# Substitutions in a minibinder against peroxiredoxin

Target, peroxiredoxin: MAEKCGIICNGTEPKNVYPTFIIGSTAASLGYEVVLFFIPGGGKAMEKGFLEEMSKAHENMPDLLDMLEAIKETGGKILTCELVTKLGIVKKEDLRDDTRIVSAAEFLGEIAGADITFAF

Starting binder: GKEEILEYAEENEEYFSDAMKAVVKAIKDGASSKEILKILAEYFNKDSDEDLEGAAEAAEFFDAYKRQ

A model of the two together, with the target as the first chain:
Amino acid sequence: MAEKCGIICNGTEPKNVYPTFIIGSTAASLGYEVVLFFIPGGGKAMEKGFLEEMSKAHENMPDLLDMLEAIKETGGKILTCELVTKLGIVKKEDLRDDTRIVSAAEFLGEIAGADITFAF
Amino acid sequence: GKEEILEYAEENEEYFSDAMKAVVKAIKDGASSKEILKILAEYFNKDSDEDLEGAAEAAEFFDAYKRQ
Repeated sequence: MAEKCGIICNGTEPKNVYPTFIIGSTAASLGYEVVLFFIPGGGKAMEKGFLEEMSKAHENMPDLLDMLEAIKETGGKILTCELVTKLGIVKKEDLRDDTRIVSAAEFLGEIAGADITFAF
Repeated sequence: GKEEILEYAEENEEYFSDAMKAVVKAIKDGASSKEILKILAEYFNKDSDEDLEGAAEAAEFFDAYKRQ
């Protein structure tokens, strides 16, 4: 069975967002089953346009959209905590299409048995 | 190949961030991919903007190394 790598993002600054995708895409390339989870502090990162704008503002960093696509190509999961929408941080219709809204129980089910976890 | 990538690292060590030096040393010491991910995460969690760019470069180097 593939080893699992779970990553929690709880911030929207480059120091939160870049490690989430860099570690995530690196783990995906190493054969890990990758699960990214955006909780309320990081929830804005999943708003349509956010990653694109951050990528444009930081041309010296790896491309966030390329890393997102790499994670998706390996079957990686991009999850957003339901509190992000319930607390009004991002409207449901404003979330990017490639993230899935989940409860805490659903997230725990997705990451069950993770071999390694990180939070940024 | 991998040997050429490591030779590049050895020839250019003086220009490397602390994150890059740690990753190169870990590779040469035979560290597992899991251990190297933990090293990268440690550098990403340092309280310094300088460490973000350096850790990103180290991750790109590791990814290139693994692809050879």

All structures and binding outcomes here were computed rather than measured.

## Binder helices 3 and 4 against the target's helical face

The first design combined F44Y in binder helix 3 with A56L in helix 4, and predicted affinity fell far below the starting binder's. F44 had rested against target P19, I22, I23 and F120, and A56 against target M61 and P62. The variant could not be placed reliably. A hydroxyl in nonpolar surroundings or extra bulk at position 56 may have been responsible.

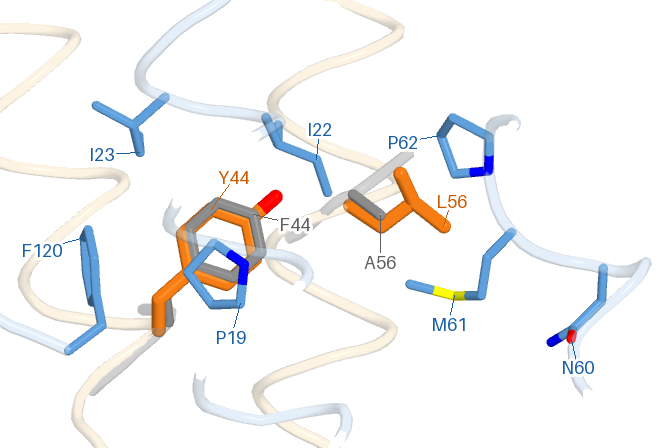
F44Y and A56L near target P19, I22, I23, M61, P62 and F120, with old side chains gray, new ones orange and target residues blue. Here and below, any dashes link polar atoms that lie close in one sampled model; the text goes by what most predictions agree on, which may be fewer bonds.

Calculations indicated that E60K and F62E, both in helix 4, strongly disfavored complex formation. Binder E60 had only grazed target P62, whereas F62 had covered target T26 and L30. No dependable binding mode emerged, plausibly because a carboxylate is costly to bury against leucine.

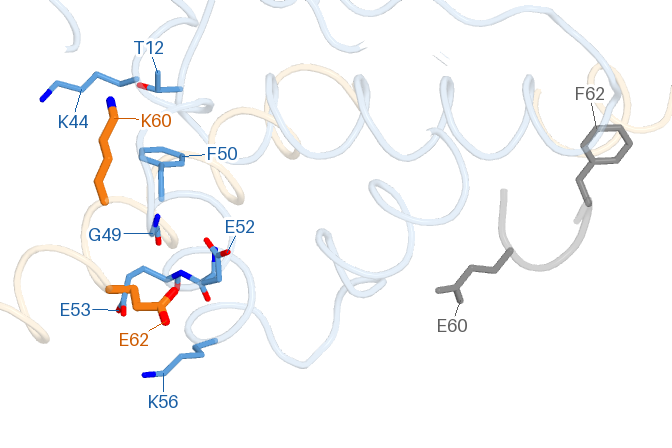
F62E and E60K overlaid on the earlier pose, with target T12, K44, G49, F50, E52, E53 and K56.

With F44M and the helix 4 substitution K66T, the modelled complex seemed just as tightly bound. Methionine, long and nonpolar, kept the contacts with target P19, I22 and I23 but not F120, and T66 still met target L30. Binder D47 gained a salt bridge to target K15, while K34 lost one to target E3. The starting binder remained the running best.

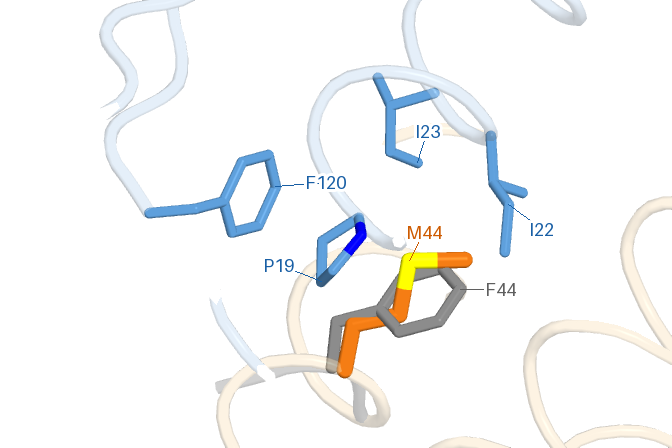
F44M with target P19, I22, I23 and F120.

In the presence of K38M (helix 3) and F62V, predicted binding was diminished. Position 38 shifted from target F118 to I116, and binder K34 traded target E3 for D115. V62 still reached target T26 and L30, but probably covered them less fully than the ring had.

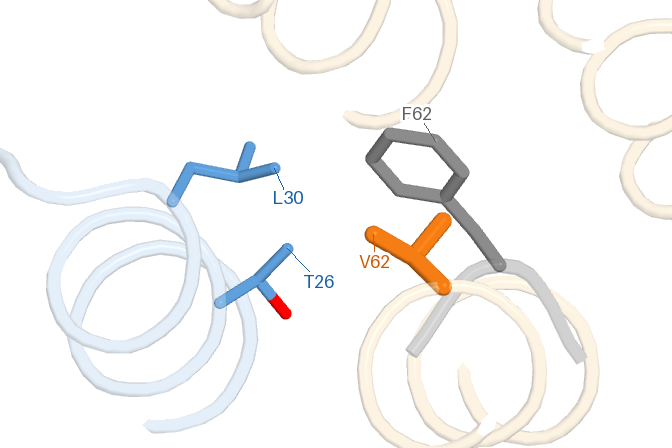
F62V with target T26 and L30.

## The patch around target T26 and L30

Predicted affinity with S33D (helix 3) and D63L (helix 4) improved on the running best, and both were carried forward. Position 33 stayed against target L30. Binder D63 had hydrogen-bonded to target S29, whereas leucine lay across target T26 and S29. Binder L37 and L40 also picked up target F118 and I23, respectively. Added nonpolar burial may have outweighed the lost hydrogen bond, although neither substitution was tested alone.

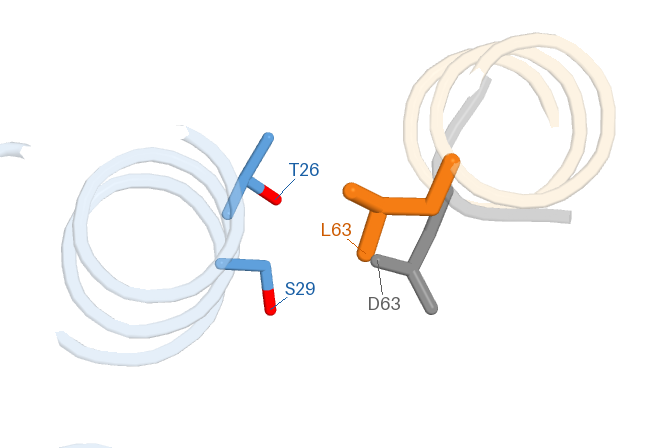
D63L with target T26 and S29.

The helix 3 pair L37Y and L40F was calculated to disfavor the complex heavily. L37 had nestled among target T26, A27, L30, Y32 and F118, with L40 against target I23. The variant's placement was uncertain, suggesting that the larger rings crowded this surface.

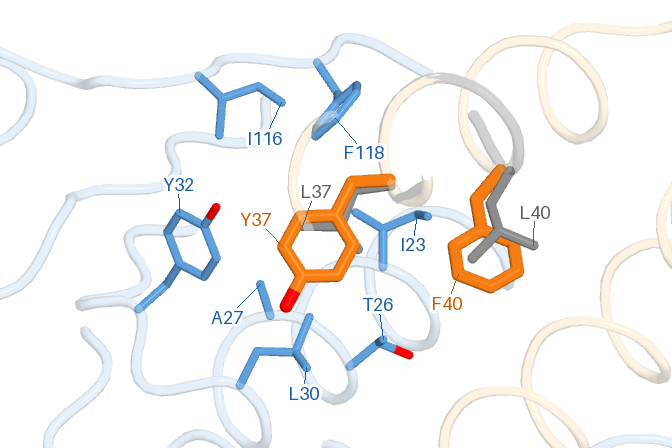
L37Y and L40F overlaid on the earlier pose, with target I23, T26, A27, L30, Y32, I116 and F118.

## Helix 3 and the target's C-terminal strand

With F16S in a binder loop and A41G in helix 3, the modelled complex seemed more tightly bound, and this became the running best. Position 16 made no lasting target contact before or after. A41 had sat against target F118 and F120, which glycine only skimmed, and binder L37 and K38 also withdrew from F118. The contacts did not explain the gain.

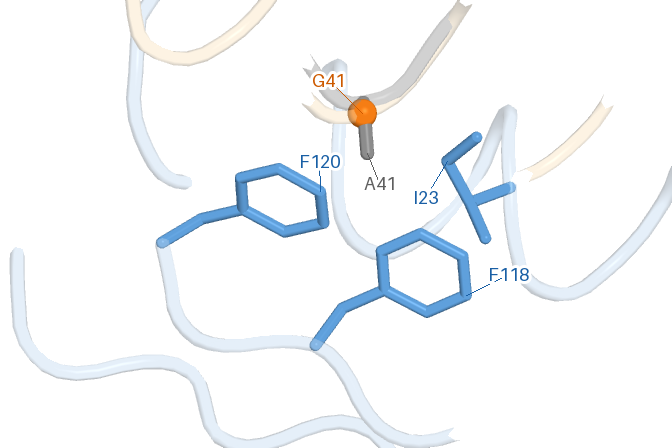
A41G with target I23, F118 and F120.

Under L40I and N45Q, both in helix 3, predicted binding appeared unaffected, and neither was kept. Isoleucine settled against target I23, which leucine had only brushed, while binder F62 lost target T26. Glutamine, another amide, preserved N45's hydrogen bond to the backbone of target A119 and its contact with target F120.

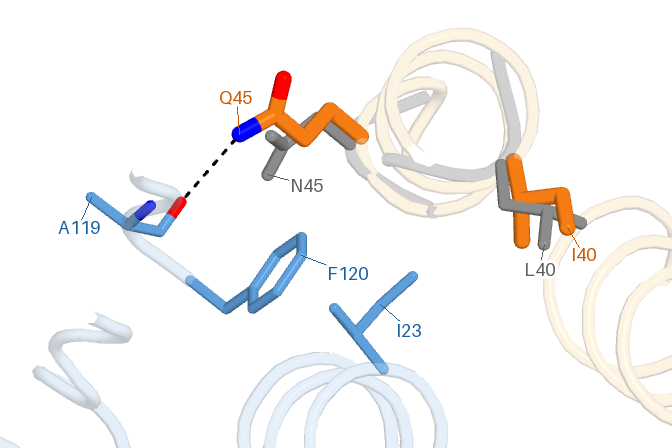
N45Q and L40I with target I23, A119 and F120.

Predicted affinity with L37K and L63F declined steeply, and the model found no convincing arrangement. Lysine put a charge where leucine had met target T26, A27, L30 and Y32, a likely penalty. The ring at position 63 may also have fitted poorly over target T26 and S29.

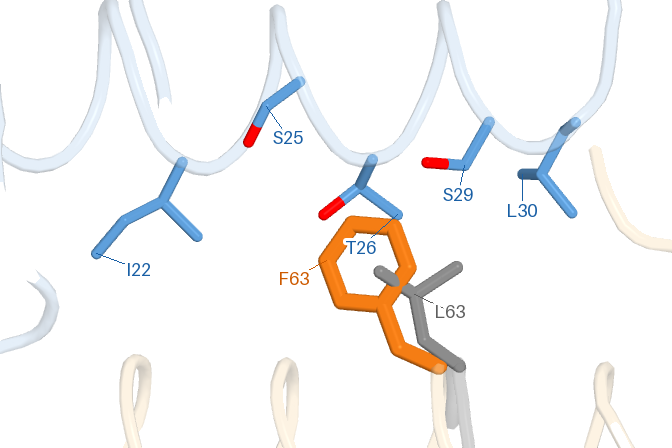
L63F overlaid on the earlier pose, with target I22, S25, T26, S29 and L30.

Calculations indicated that N45Q with A64E (helix 4) was neutral toward complex formation, so the running best stood. Q45 again engaged the target A119 backbone and F120, and neither residue at position 64 consistently reached the target.

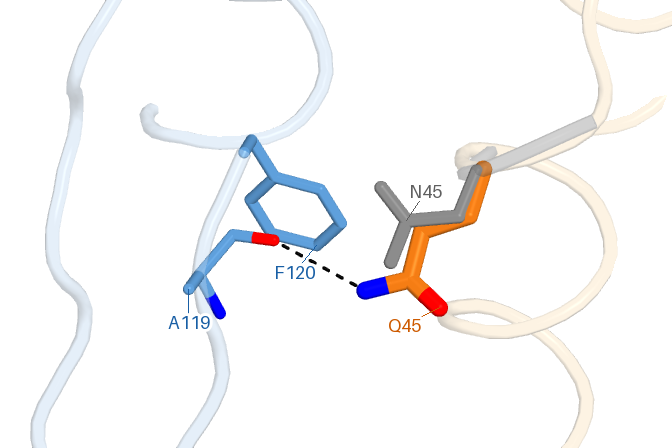
N45Q with target A119 and F120.

With K38Y and L63H, the modelled complex seemed more loosely bound. Tyrosine kept lysine's contact with target I116, added F118 and hydrogen-bonded to the T117 backbone. Histidine hydrogen-bonded to target S29 but gave up T26. Like the original aspartate, it may have been a poorer partner here than leucine, though tyrosine's share was unresolved.

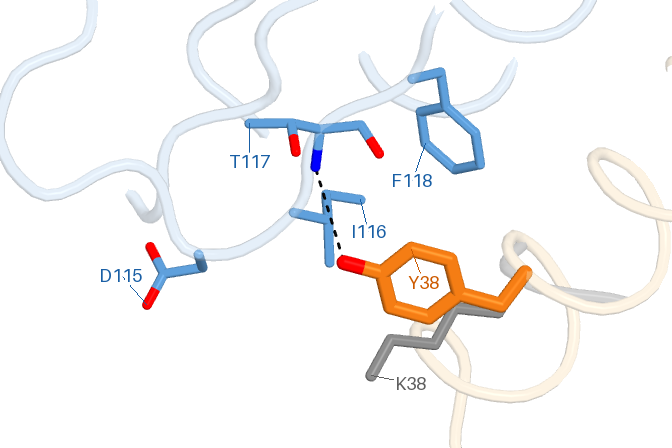
K38Y with target D115, I116, T117 and F118.

## Around target P19, I23 and P62

In the presence of D33P and F44T, predicted binding weakened. Proline kept target L30 and added Y32. Threonine retained only target P19, leaving I22, I23 and F120, and binder N45 lost its hydrogen bond to target A119. Unlike methionine, threonine was probably too short and polar to replace the ring.

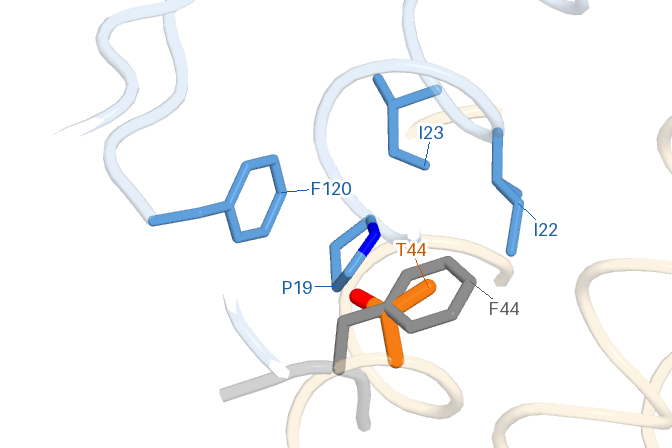
F44T with target P19, I22, I23 and F120.

Predicted affinity with E60P and F62E dropped far below the running best. Binder position 60 moved from the fringe of target P62 onto T26, while glutamate left target T26 and L30 for P62. The salt bridges to target E3 and K15 disappeared. Both the buried charge and a proline within helix 4 could have unsettled the fit.

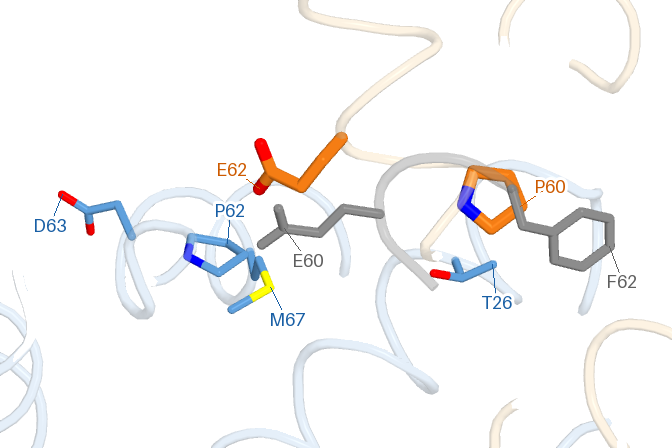
F62E and E60P, with the earlier binder overlaid on the new pose, near target T26, P62, D63 and M67.

L6I (helix 1) with the reversion G41A was calculated to be neutral and was not adopted. Position 6 stayed clear of the target. Alanine regained target F118 and F120, but the polar links to target A119 and K15 were lost. Glycine itself therefore seemed unnecessary for the earlier gain.

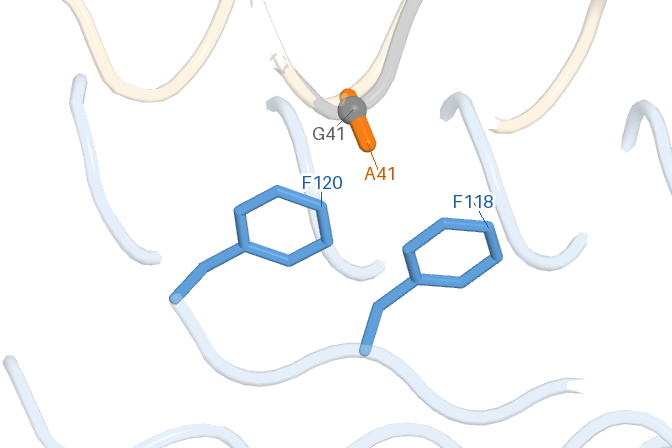
G41A with target F118 and F120.

With D33V and A56Y, the modelled complex seemed less tightly bound. Valine only skimmed target L30, where aspartate had rested. Tyrosine kept target M61 and P62 and added I22, yet binder L37 lost target T26, A27 and L30. The larger side chain may have propped the binder away from that patch.

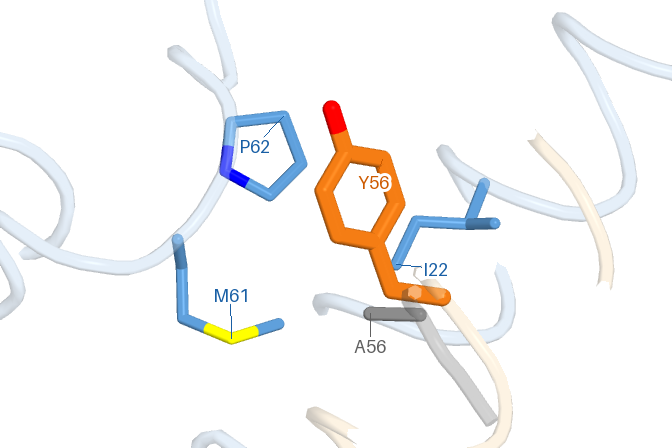
A56Y with target I22, M61 and P62.

Under L40F and F62N, predicted binding was greatly diminished. F40 made fuller contact with target I23, but asparagine lost target L30 and scarcely reached T26. The polar links to target E3, K15 and A119 also vanished. This fitted a need for nonpolar bulk at position 62, although L40F had featured in another large decline.

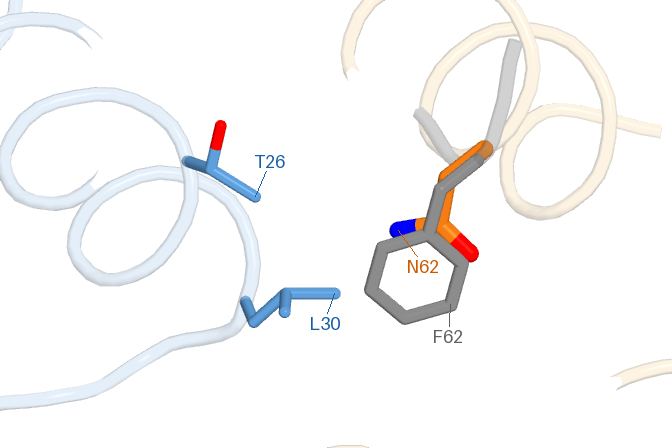
F62N with target T26 and L30.

## Near target A119 and K15

Predicted affinity with N45Q and A55I (helix 4) did not depart from the running best, which was retained. Glutamine once more held target A119 and F120, and position 55 had no sustained target contact with either side chain.

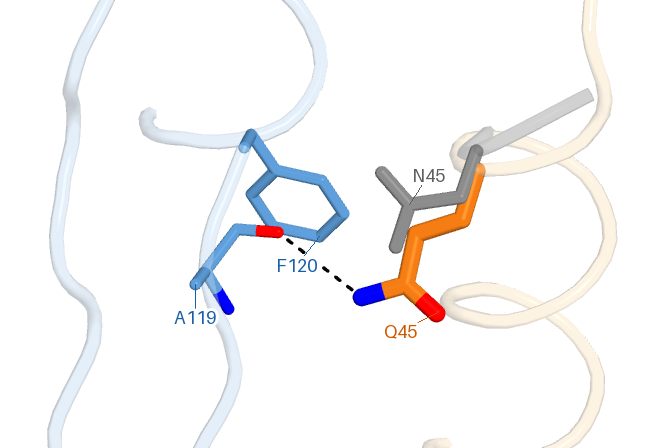
N45Q with target A119 and F120.

Calculations indicated that N45R with the loop substitution D47Y was neutral toward complex formation, and neither was kept. Arginine maintained the target A119 hydrogen bond and F120 contact. Tyrosine gave up the salt bridge and only grazed target K15, suggesting that this charge pair was dispensable.

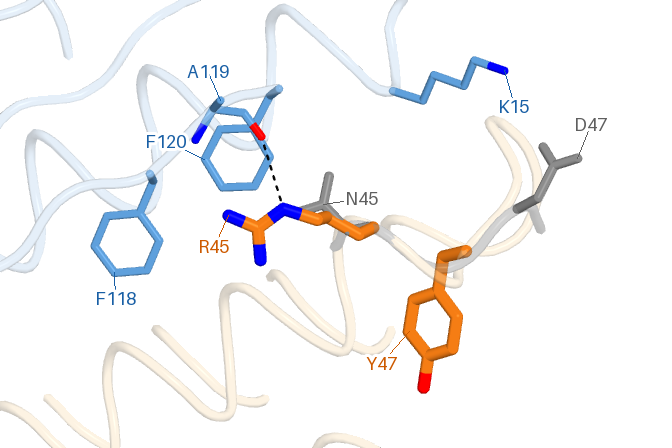
N45R and D47Y with target K15, F118, A119 and F120.

## What the target wants from a binder

The best design overall carried F16S, S33D, A41G and D63L. It had a confidently modelled interface and was predicted to bind far better than the starting binder.

Final binder: GKEEILEYAEENEEYSSDAMKAVVKAIKDGASDKEILKILGEYFNKDSDEDLEGAAEAAEFFLAYKRQ

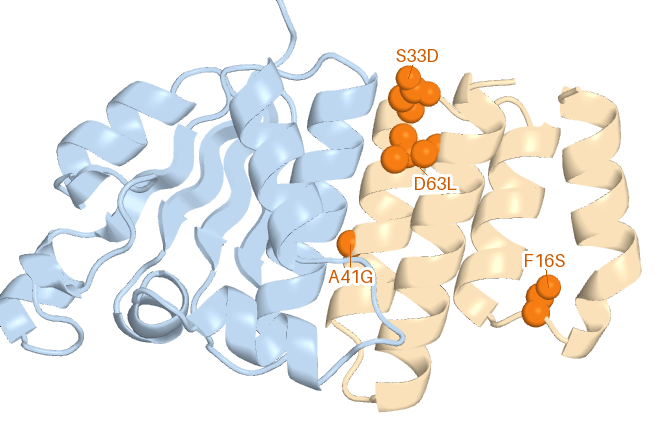
The final complex, with the target pale blue, the binder pale orange and side chains differing from the start as orange spheres.

Because substitutions came in pairs, individual preferences remain inferences. The predictions favor a nonpolar core on binder helices 3 and 4. It comprises leucine at 37 against target T26, A27, L30 and Y32, phenylalanine or methionine at 44 against target P19, I22 and I23, and phenylalanine at 62 over target T26 and L30. Leucine is the favored choice at 63, beside target T26 and S29. Binder L52, never varied, extends the core to target P14, K15, P19 and M61.

Around this core, the predictions favor alanine at 56, glycine or alanine at 41, and leucine or isoleucine at 40. Position 45 accepts asparagine, glutamine or arginine, each able to hydrogen-bond to the target A119 backbone. The salt bridges to target E3 and K15 appear less important, since each was lost in a design with unchanged predicted binding.

The predictions argue against a charge at 37 or 62, a smaller side chain at 62, threonine or tyrosine at 44, and added bulk at 37, 40, 56 or 63. They favor nonpolar side chains sized to fit the target's surface, even where a larger residue would add contacts.